The target was a cupin domain-containing protein from Verrucomicrobiales.

Target sequence: MNNQQDMSAHRFTQPGEEEVEVIGGKTHLWHSKPGFTATEDLLFVRVLIQPGEGHSFHYHPNKEEIIYFISGTAEQWLEDEMRVMGPGSSLYIPKGVVHATYNRSDSPIEFIAVITPASAEGPVTVEVGERPA

Starting minibinder sequence: MKEREAFDPSLSEEEQFERYKEYYIPKAGKKLKEWYEKIGKPFGMTFEEYADELAYGFFKIAKKKVDEERKKQ

The predicted pose of the binder on its target:
Amino acid sequence: MNNQQDMSAHRFTQPGEEEVEVIGGKTHLWHSKPGFTATEDLLFVRVLIQPGEGHSFHYHPNKEEIIYFISGTAEQWLEDEMRVMGPGSSLYIPKGVVHATYNRSDSPIEFIAVITPASAEGPVTVEVGERPA
Amino acid sequence: MKEREAFDPSLSEEEQFERYKEYYIPKAGKKLKEWYEKIGKPFGMTFEEYADELAYGFFKIAKKKVDEERKKQ
């Protein structure tokens, strides 16, 4: 009997029990979000980005974020700065700071995003697109 | 040339990177120019600056793996 829809204060998530959200070439594997866990503070998601795909420039007006790379290689932007990020690297993204992640390699990227607070007034994400200078 | 040929231990890291670029830039091909035009150029980078940043990042990641593998011996 599968009971992964229970909304208890404690929640185990085994492989394959994540809530899946696919947007373009990105797959979001949610481990914590409103309506899935009881807390309003912690978003936790694993993100897969296929070769040639990415998330263009955007920001979160009322949330801060840490991205930690599990596998693959990313062209990672923070405002006008860029770094190539590989496994074991991370970045901190303050509220309102524009960022983008692109997969310029032949292998999928997997990273973890930890985002707080889980709930806030206003838009979660504001898309900017291909950011000009 | 092949990726691993860049990591000759008799070469300095700077020399290894220059050889790695001989592998990376042709491999990325026209896609590198397309990425530059869409992302790097609007931020005021030259093509060479953009290409070097990408190549260097890929180089450092690959070099770390090669160095770690050699330490296991």
């Amino acid at each position: 009997m599968n009971n992964q829809q229970d909304m208890s204060a404690h929640r185990f998530t085994q492989p394959g029990e994540e809530e899946v959200e696919v947007i373009g070439g990105k797959t979001h594997l949610w481990h914590s979000k409103p309506g899935f866990t009881a807390t309003e503070d912690l978003l936790f998601v694993r993100v897969l980005i296929q070769p040639g795909e990415g998330h263009s420039f955007h920001y979160h007006p009322n949330k801060e974020e840490i991205i930690y790379f599990i596998s693959g290689t990313a062209e990672q932007w923070l405002e006008d700065e860029m770094r190539v990020m590989g496994p074991g690297s991370s970045l901190y993204i303050p509220k309102g700071v524009v960022h983008a992640t692109y997969n310029r390699s032949d292998s999928p990227i997997e990273f973890i995003a930890v985002i707080t607070p889980a709930s806030a007034e206003g838009p979660v994400t504001v898309e900017v697109g291909e950011r000009p200078a | 040339m092949k990726e691993r040929e860049a990591f000759d231990p008799s070469l300095s890291e700077e020399e290894q990177f220059e050889r790695y670029k001989e592998y990376y830039i042709p491999k990325a091909g026209k896609k590198l120019k397309e990425w530059y035009e869409k992302i790097g150029k609007p931020f005021g980078m030259t093509f060479e600056e953009y290409a070097d940043e990408l190549a260097y990042g890929f180089f450092k990641i690959a070099k770390k793996k090669v160095d770690e593998e050699r330490k296991k011996q």

All structures and outcomes described here were computed, and none was confirmed by experiment.

Once K27L/F43Y was made, the binder was predicted to grip the target more loosely than the starting design, which remained the baseline. The substitutions removed a positive charge from helix 1 and added a hydroxyl to an aromatic ring in a loop. Neither design could be placed reliably on the target, so contacts could not explain the loss, and neither substitution could be blamed alone.

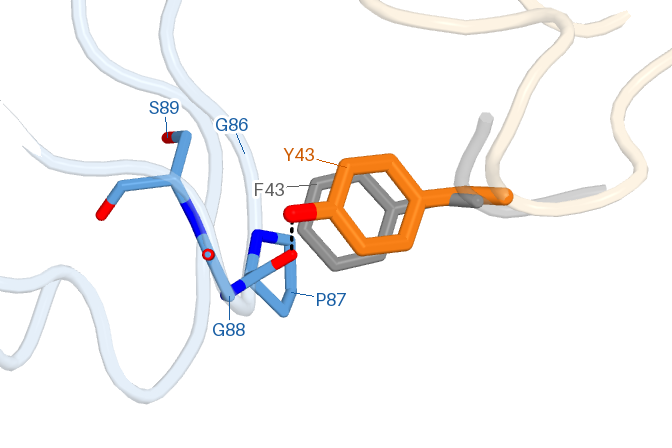
F43Y, with the old binder laid onto the new pose, showing the old side chain in gray, the new one in orange and target Gly86, Pro87, Gly88 and Ser89 in blue. Only one of the repeated predictions is pictured each time, with dashes for its possible hydrogen bonds; the description keeps to bonds found in a majority of the models.

The binder bearing F58Y was predicted to stick to the target worse than the baseline. Tyrosine kept the aromatic ring at this helix 3 position and gave it a polar tip. The binding arrangement was uncertain before and after, leaving the cost of the hydroxyl unexplained.

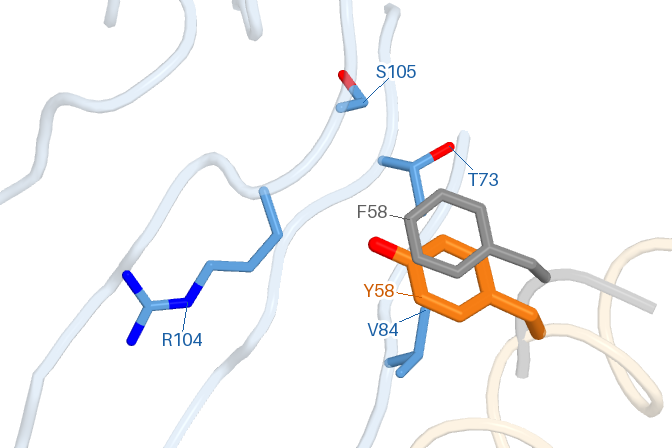
F58Y with target Thr73, Val84, Arg104 and Ser105.

In the starting binder, K27N/F58Q reduced predicted binding. Neutral amides replaced both the helix 1 lysine and the helix 3 phenylalanine. Losing either the charge or the ring might have mattered, but there was still no dependable picture of the complex, and the pair was dropped.

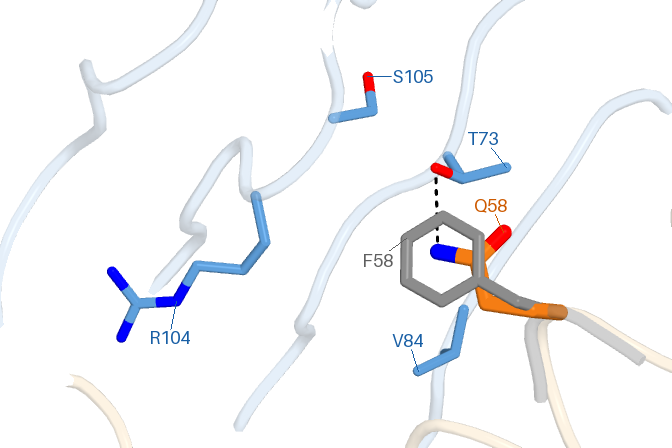
F58Q with target Thr73, Val84, Arg104 and Ser105.

F58V rendered the modelled binder about as sticky toward the target as before. Exchanging the ring for a small, branched hydrophobic side chain made little difference while the binder's placement remained unresolved. The baseline kept Phe58.

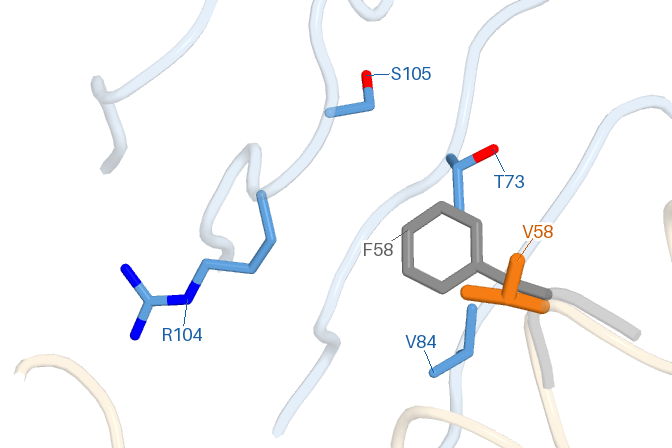
F58V with target Thr73, Val84, Arg104 and Ser105.

The Y50K variant was expected to bind the target worse and was set aside. It put a flexible, positively charged side chain in place of an aromatic one on helix 3. This suggested that the tyrosine was useful, although neither structure was certain enough to show how.

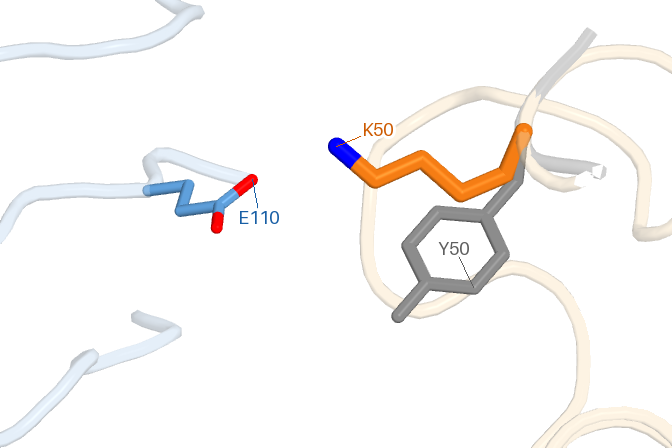
Y50K, with the old binder laid onto the new pose and target Glu110 drawn.

With I61E in place, the binder was predicted to grip the target more tightly, and this variant became the baseline. The binder now had a credible placement, in which Glu61 on helix 3 grazed target Thr73, Gly86 and Pro87. A carboxylate may have suited this lightly contacting position better than a hydrophobic isoleucine, but such faint contacts did not fully explain the gain.

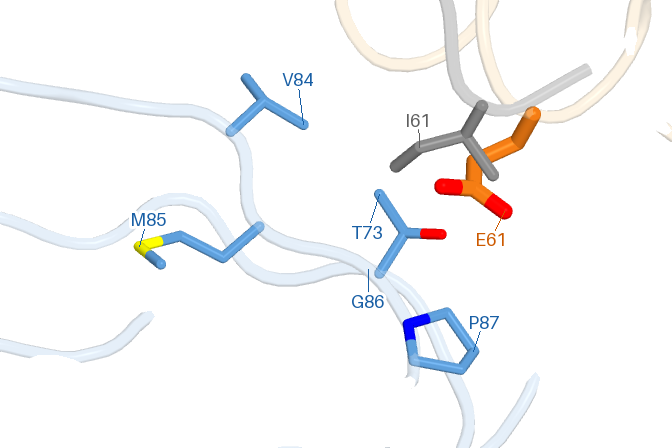
I61E with target Thr73, Val84, Met85, Gly86 and Pro87.

The binder bearing I39Y was computed to stick far worse than the baseline. Ile39 on helix 2 had rested against an aromatic patch formed by target Phe57, Trp77 and Tyr102. With tyrosine there, the binder could no longer be positioned reliably. The larger ring probably did not fit against the patch, and it was not kept.

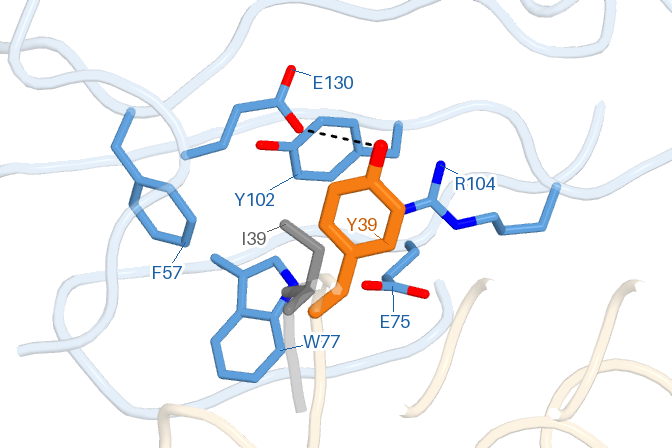
I39Y with target Phe57, Glu75, Trp77, Tyr102, Arg104 and Glu130.

In the same baseline, F58T reduced predicted binding. Binder Phe58 had lain against target Thr73, Arg104 and Ser105, whereas threonine only brushed Thr73 and Val84. The short side chain apparently could not span this surface, so Phe58 stayed. The similarly small valine had been tolerated, but that was before the binder had a defined placement.

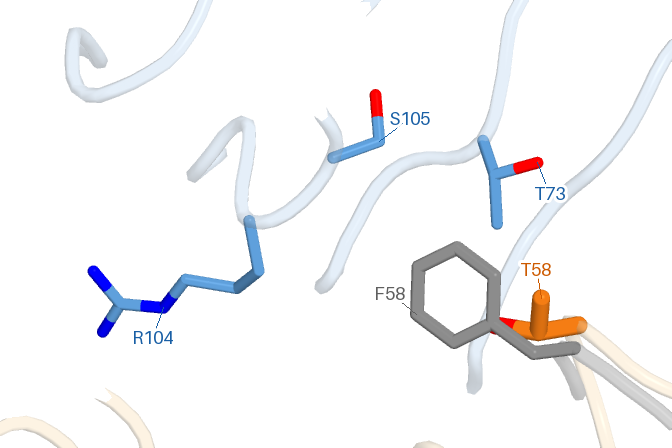
F58T with target Thr73, Arg104 and Ser105.

I39T made the binder stickier toward the target in the prediction and was carried forward. Threonine kept isoleucine's packing against target Trp77 and Tyr102, lost that against Phe57 in this structure, and added a hydrogen bond to Glu75. Binder Phe43 also gained contact with target Glu79. Threonine is branched like isoleucine but carries a hydroxyl, which plausibly suited a confined site where aromatic rings adjoined a carboxylate.

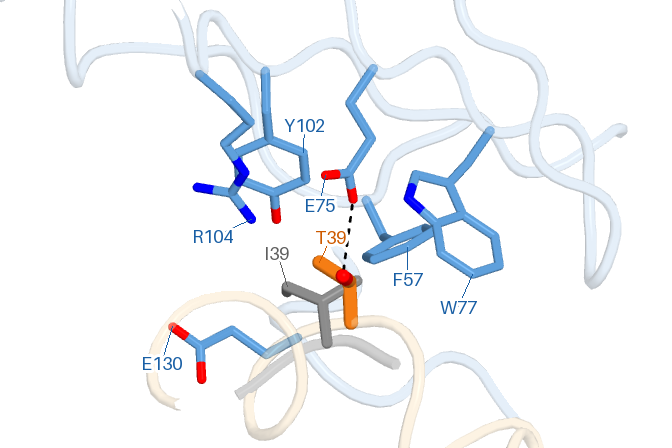
I39T with target Phe57, Glu75, Trp77, Tyr102, Arg104 and Glu130.

The F43N variant was predicted to bind the target better and became the baseline. The loop phenylalanine had contacted target Phe57, Trp77, Glu79 and Asp80. Asparagine stayed against Trp77 and Asp80 and formed a hydrogen bond to target Arg131. Elsewhere, binder Thr39 gained a hydrogen bond to target Arg104, and binder Met45 settled against Trp77. A smaller, polar residue may have matched this charged surface better while letting its neighbours approach.

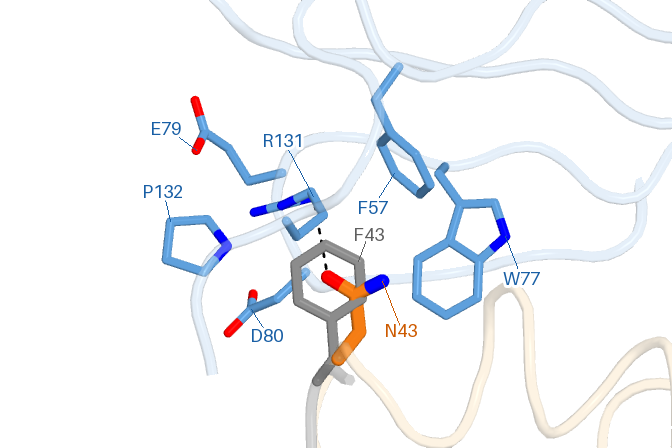
F43N with target Phe57, Trp77, Glu79, Asp80, Arg131 and Pro132.

Once F58Y was made on this baseline, the binder was expected to grip the target more loosely. Tyrosine retained phenylalanine's packing against target Thr73, Arg104 and Ser105, reached Val84, and formed a hydrogen bond to the Thr73 backbone. These added contacts did not explain the loss, and they showed that a new hydrogen bond need not improve a design. The baseline was unchanged.

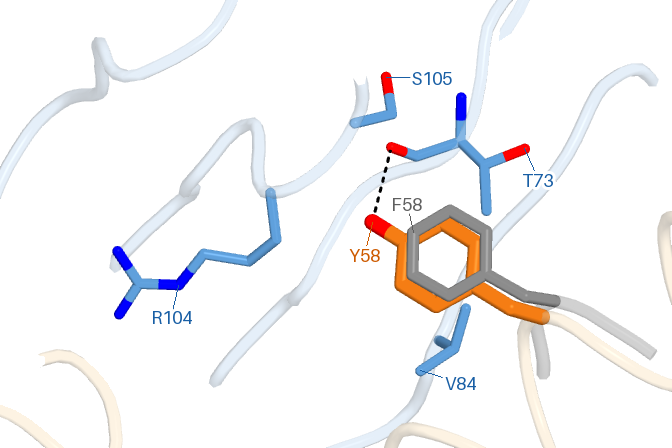
F58Y with target Thr73, Val84, Arg104 and Ser105.

The binder bearing P26K/F58Y was predicted to stick better than the baseline, and both substitutions were adopted. Neither proline nor lysine at position 26 in helix 1 made a lasting contact with the target. Tyr58 packed as in the preceding variant but now formed hydrogen bonds to the backbones of both target Thr73 and Arg104. Binder Tyr24 also bonded to the Arg104 backbone. Meanwhile, binder Thr39 lost its bond to Arg104, and binder Tyr50 and Glu53 ceased to pack against target Met82.

Because F58Y alone had fared worse on the same baseline, P26K made the difference when tyrosine was present. Proline lacks the backbone hydrogen used in helical bonding, so replacing it may have let helix 1 adjust and bring Tyr24 into place. P26K was not tested alone.

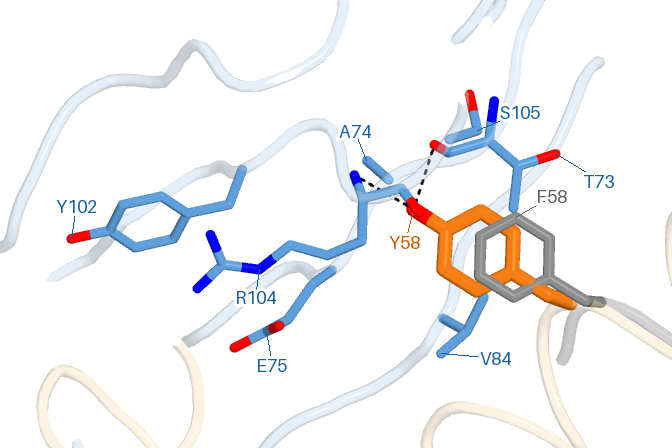
F58Y with target Thr73, Ala74, Glu75, Val84, Tyr102, Arg104 and Ser105.

In this binder, E61K sharply reduced predicted binding and was rejected. Glu61 had rested against target Thr73 and Gly86, while lysine made a hydrogen bond to Thr73. The contacts lost with P26K/F58Y returned, but binder Tyr24 lost its bond to target Arg104, and binder Leu54 came away from target Glu75 and Arg104. Reversing the charge therefore seemed to disturb the fit well beyond position 61.

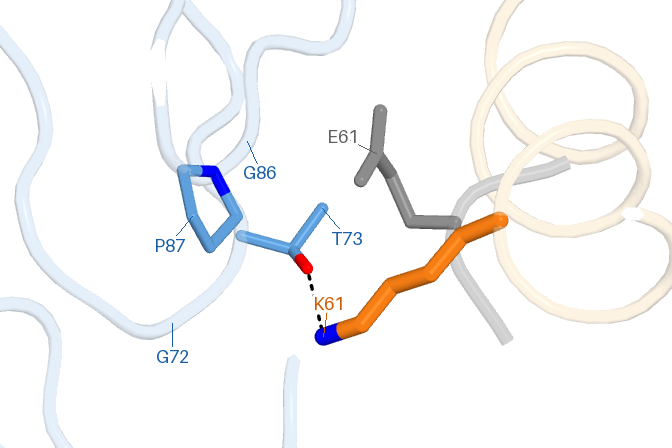
E61K with target Gly72, Thr73, Gly86 and Pro87.

E53I/E61Q rendered the modelled binder far less sticky toward the target, so both helix 3 glutamates stayed. Glu53 had only skimmed target Met82 and Val84, whereas isoleucine packed against Met82, as did binder Tyr50. Gln61 kept the contact with target Thr73 but lost Gly86. The result was consistent with a preference for negative charge at position 61, although Glu61 had no positively charged contact partner, and the effects of the two substitutions could not be separated.

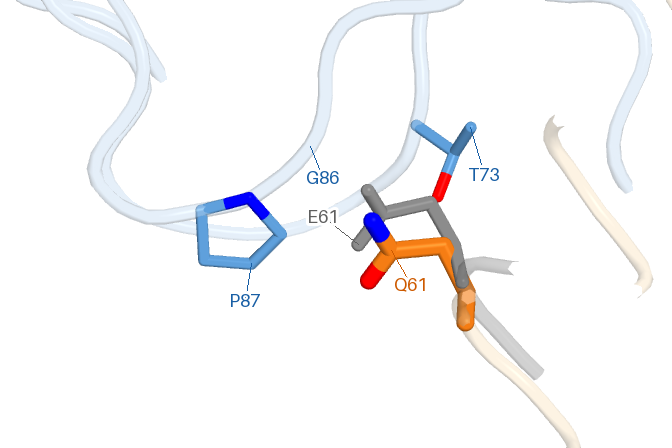
E61Q with target Thr73, Gly86 and Pro87.

The W35D variant was computed to bind the target far worse. Trp35 on helix 2 had packed against target Arg104, and aspartate kept that contact while adding a salt bridge. Binder Thr39 regained its bond to Arg104 and binder Tyr50 its contact with target Met82. However, binder Tyr24, Thr39 and Leu54 lost contacts with target Arg104, Phe57 and Glu75, respectively. The broad indole ring probably supported the surrounding interface in a way that a small charged group could not, and Trp35 was retained.

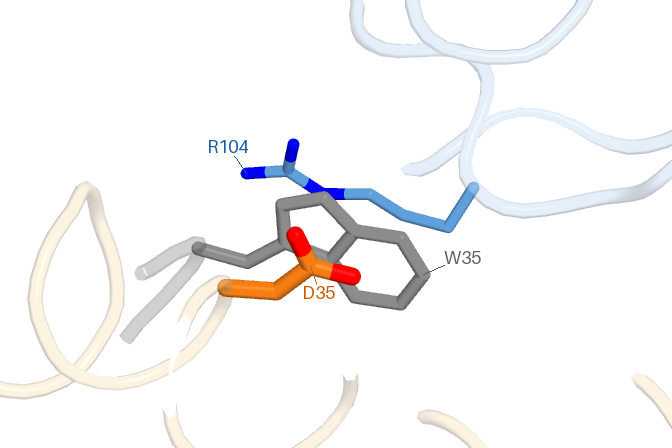
W35D with target Arg104.

With Y50R in place, the binder was predicted to grip the target far more loosely than the baseline. Tyr50 had both packed against target Glu75 and formed a hydrogen bond to it. Arginine could in principle have paired with that glutamate, yet the variant had no reliable placement and was discarded. Together with Y50K, this suggested that a flexible cation could not stand in for a rigid ring bearing a hydroxyl.

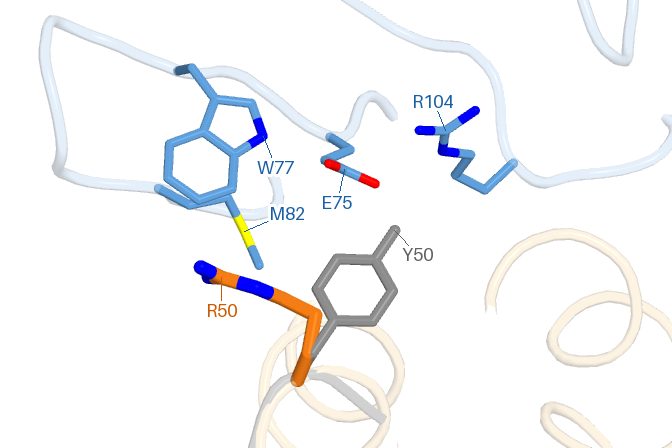
Y50R, with the variant laid onto the earlier design's pose and target Glu75, Trp77, Met82 and Arg104 drawn.

The best design overall carried P26K/I39T/F43N/F58Y/I61E. It was predicted to bind far better than the starting design, and its interface was modelled with confidence.

Final sequence: MKEREAFDPSLSEEEQFERYKEYYIKKAGKKLKEWYEKTGKPNGMTFEEYADELAYGYFKEAKKKVDEERKKQ

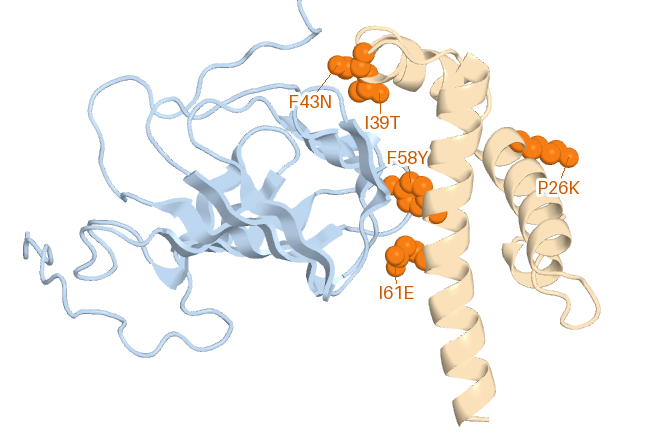
The whole final complex, with the target in pale blue, the binder in pale orange and the side chains that differ from the start as orange spheres.

The predictions favored a binder that surrounded target Arg104 with aromatic and hydrophobic side chains. Binder Trp35, Leu54 and Tyr58 packed against it, while Tyr24 and Tyr58 formed hydrogen bonds to its backbone. Once the binder had a defined placement, position 58 did best with a ring, and tyrosine surpassed phenylalanine only alongside P26K. In the final complex, binder Lys27 also formed a salt bridge with target Asp106, and binder Lys38 lay against target Tyr102. The roles of Tyr24, Lys27, Lys38 and Leu54 were not tested by single substitutions.

Around target Glu75 and Trp77, the predictions favored compact polar residues at binder positions 39 and 43 and tyrosine at position 50. Thr39 and Tyr50 both formed hydrogen bonds to Glu75, while Thr39, Asn43 and Met45 covered Trp77. The bond from Asn43 to target Arg131 did not persist in the final design. At binder position 61, beside target Thr73 and Gly86, glutamate was the best residue tried.

The predictions argued against a bulky ring at position 39, a positive charge at 50 or 61, aspartate in place of Trp35, and removing the glutamates at 53 and 61 together. An added hydrogen bond or salt bridge was a poor guide on its own, since several variants gained one and were still predicted to bind worse.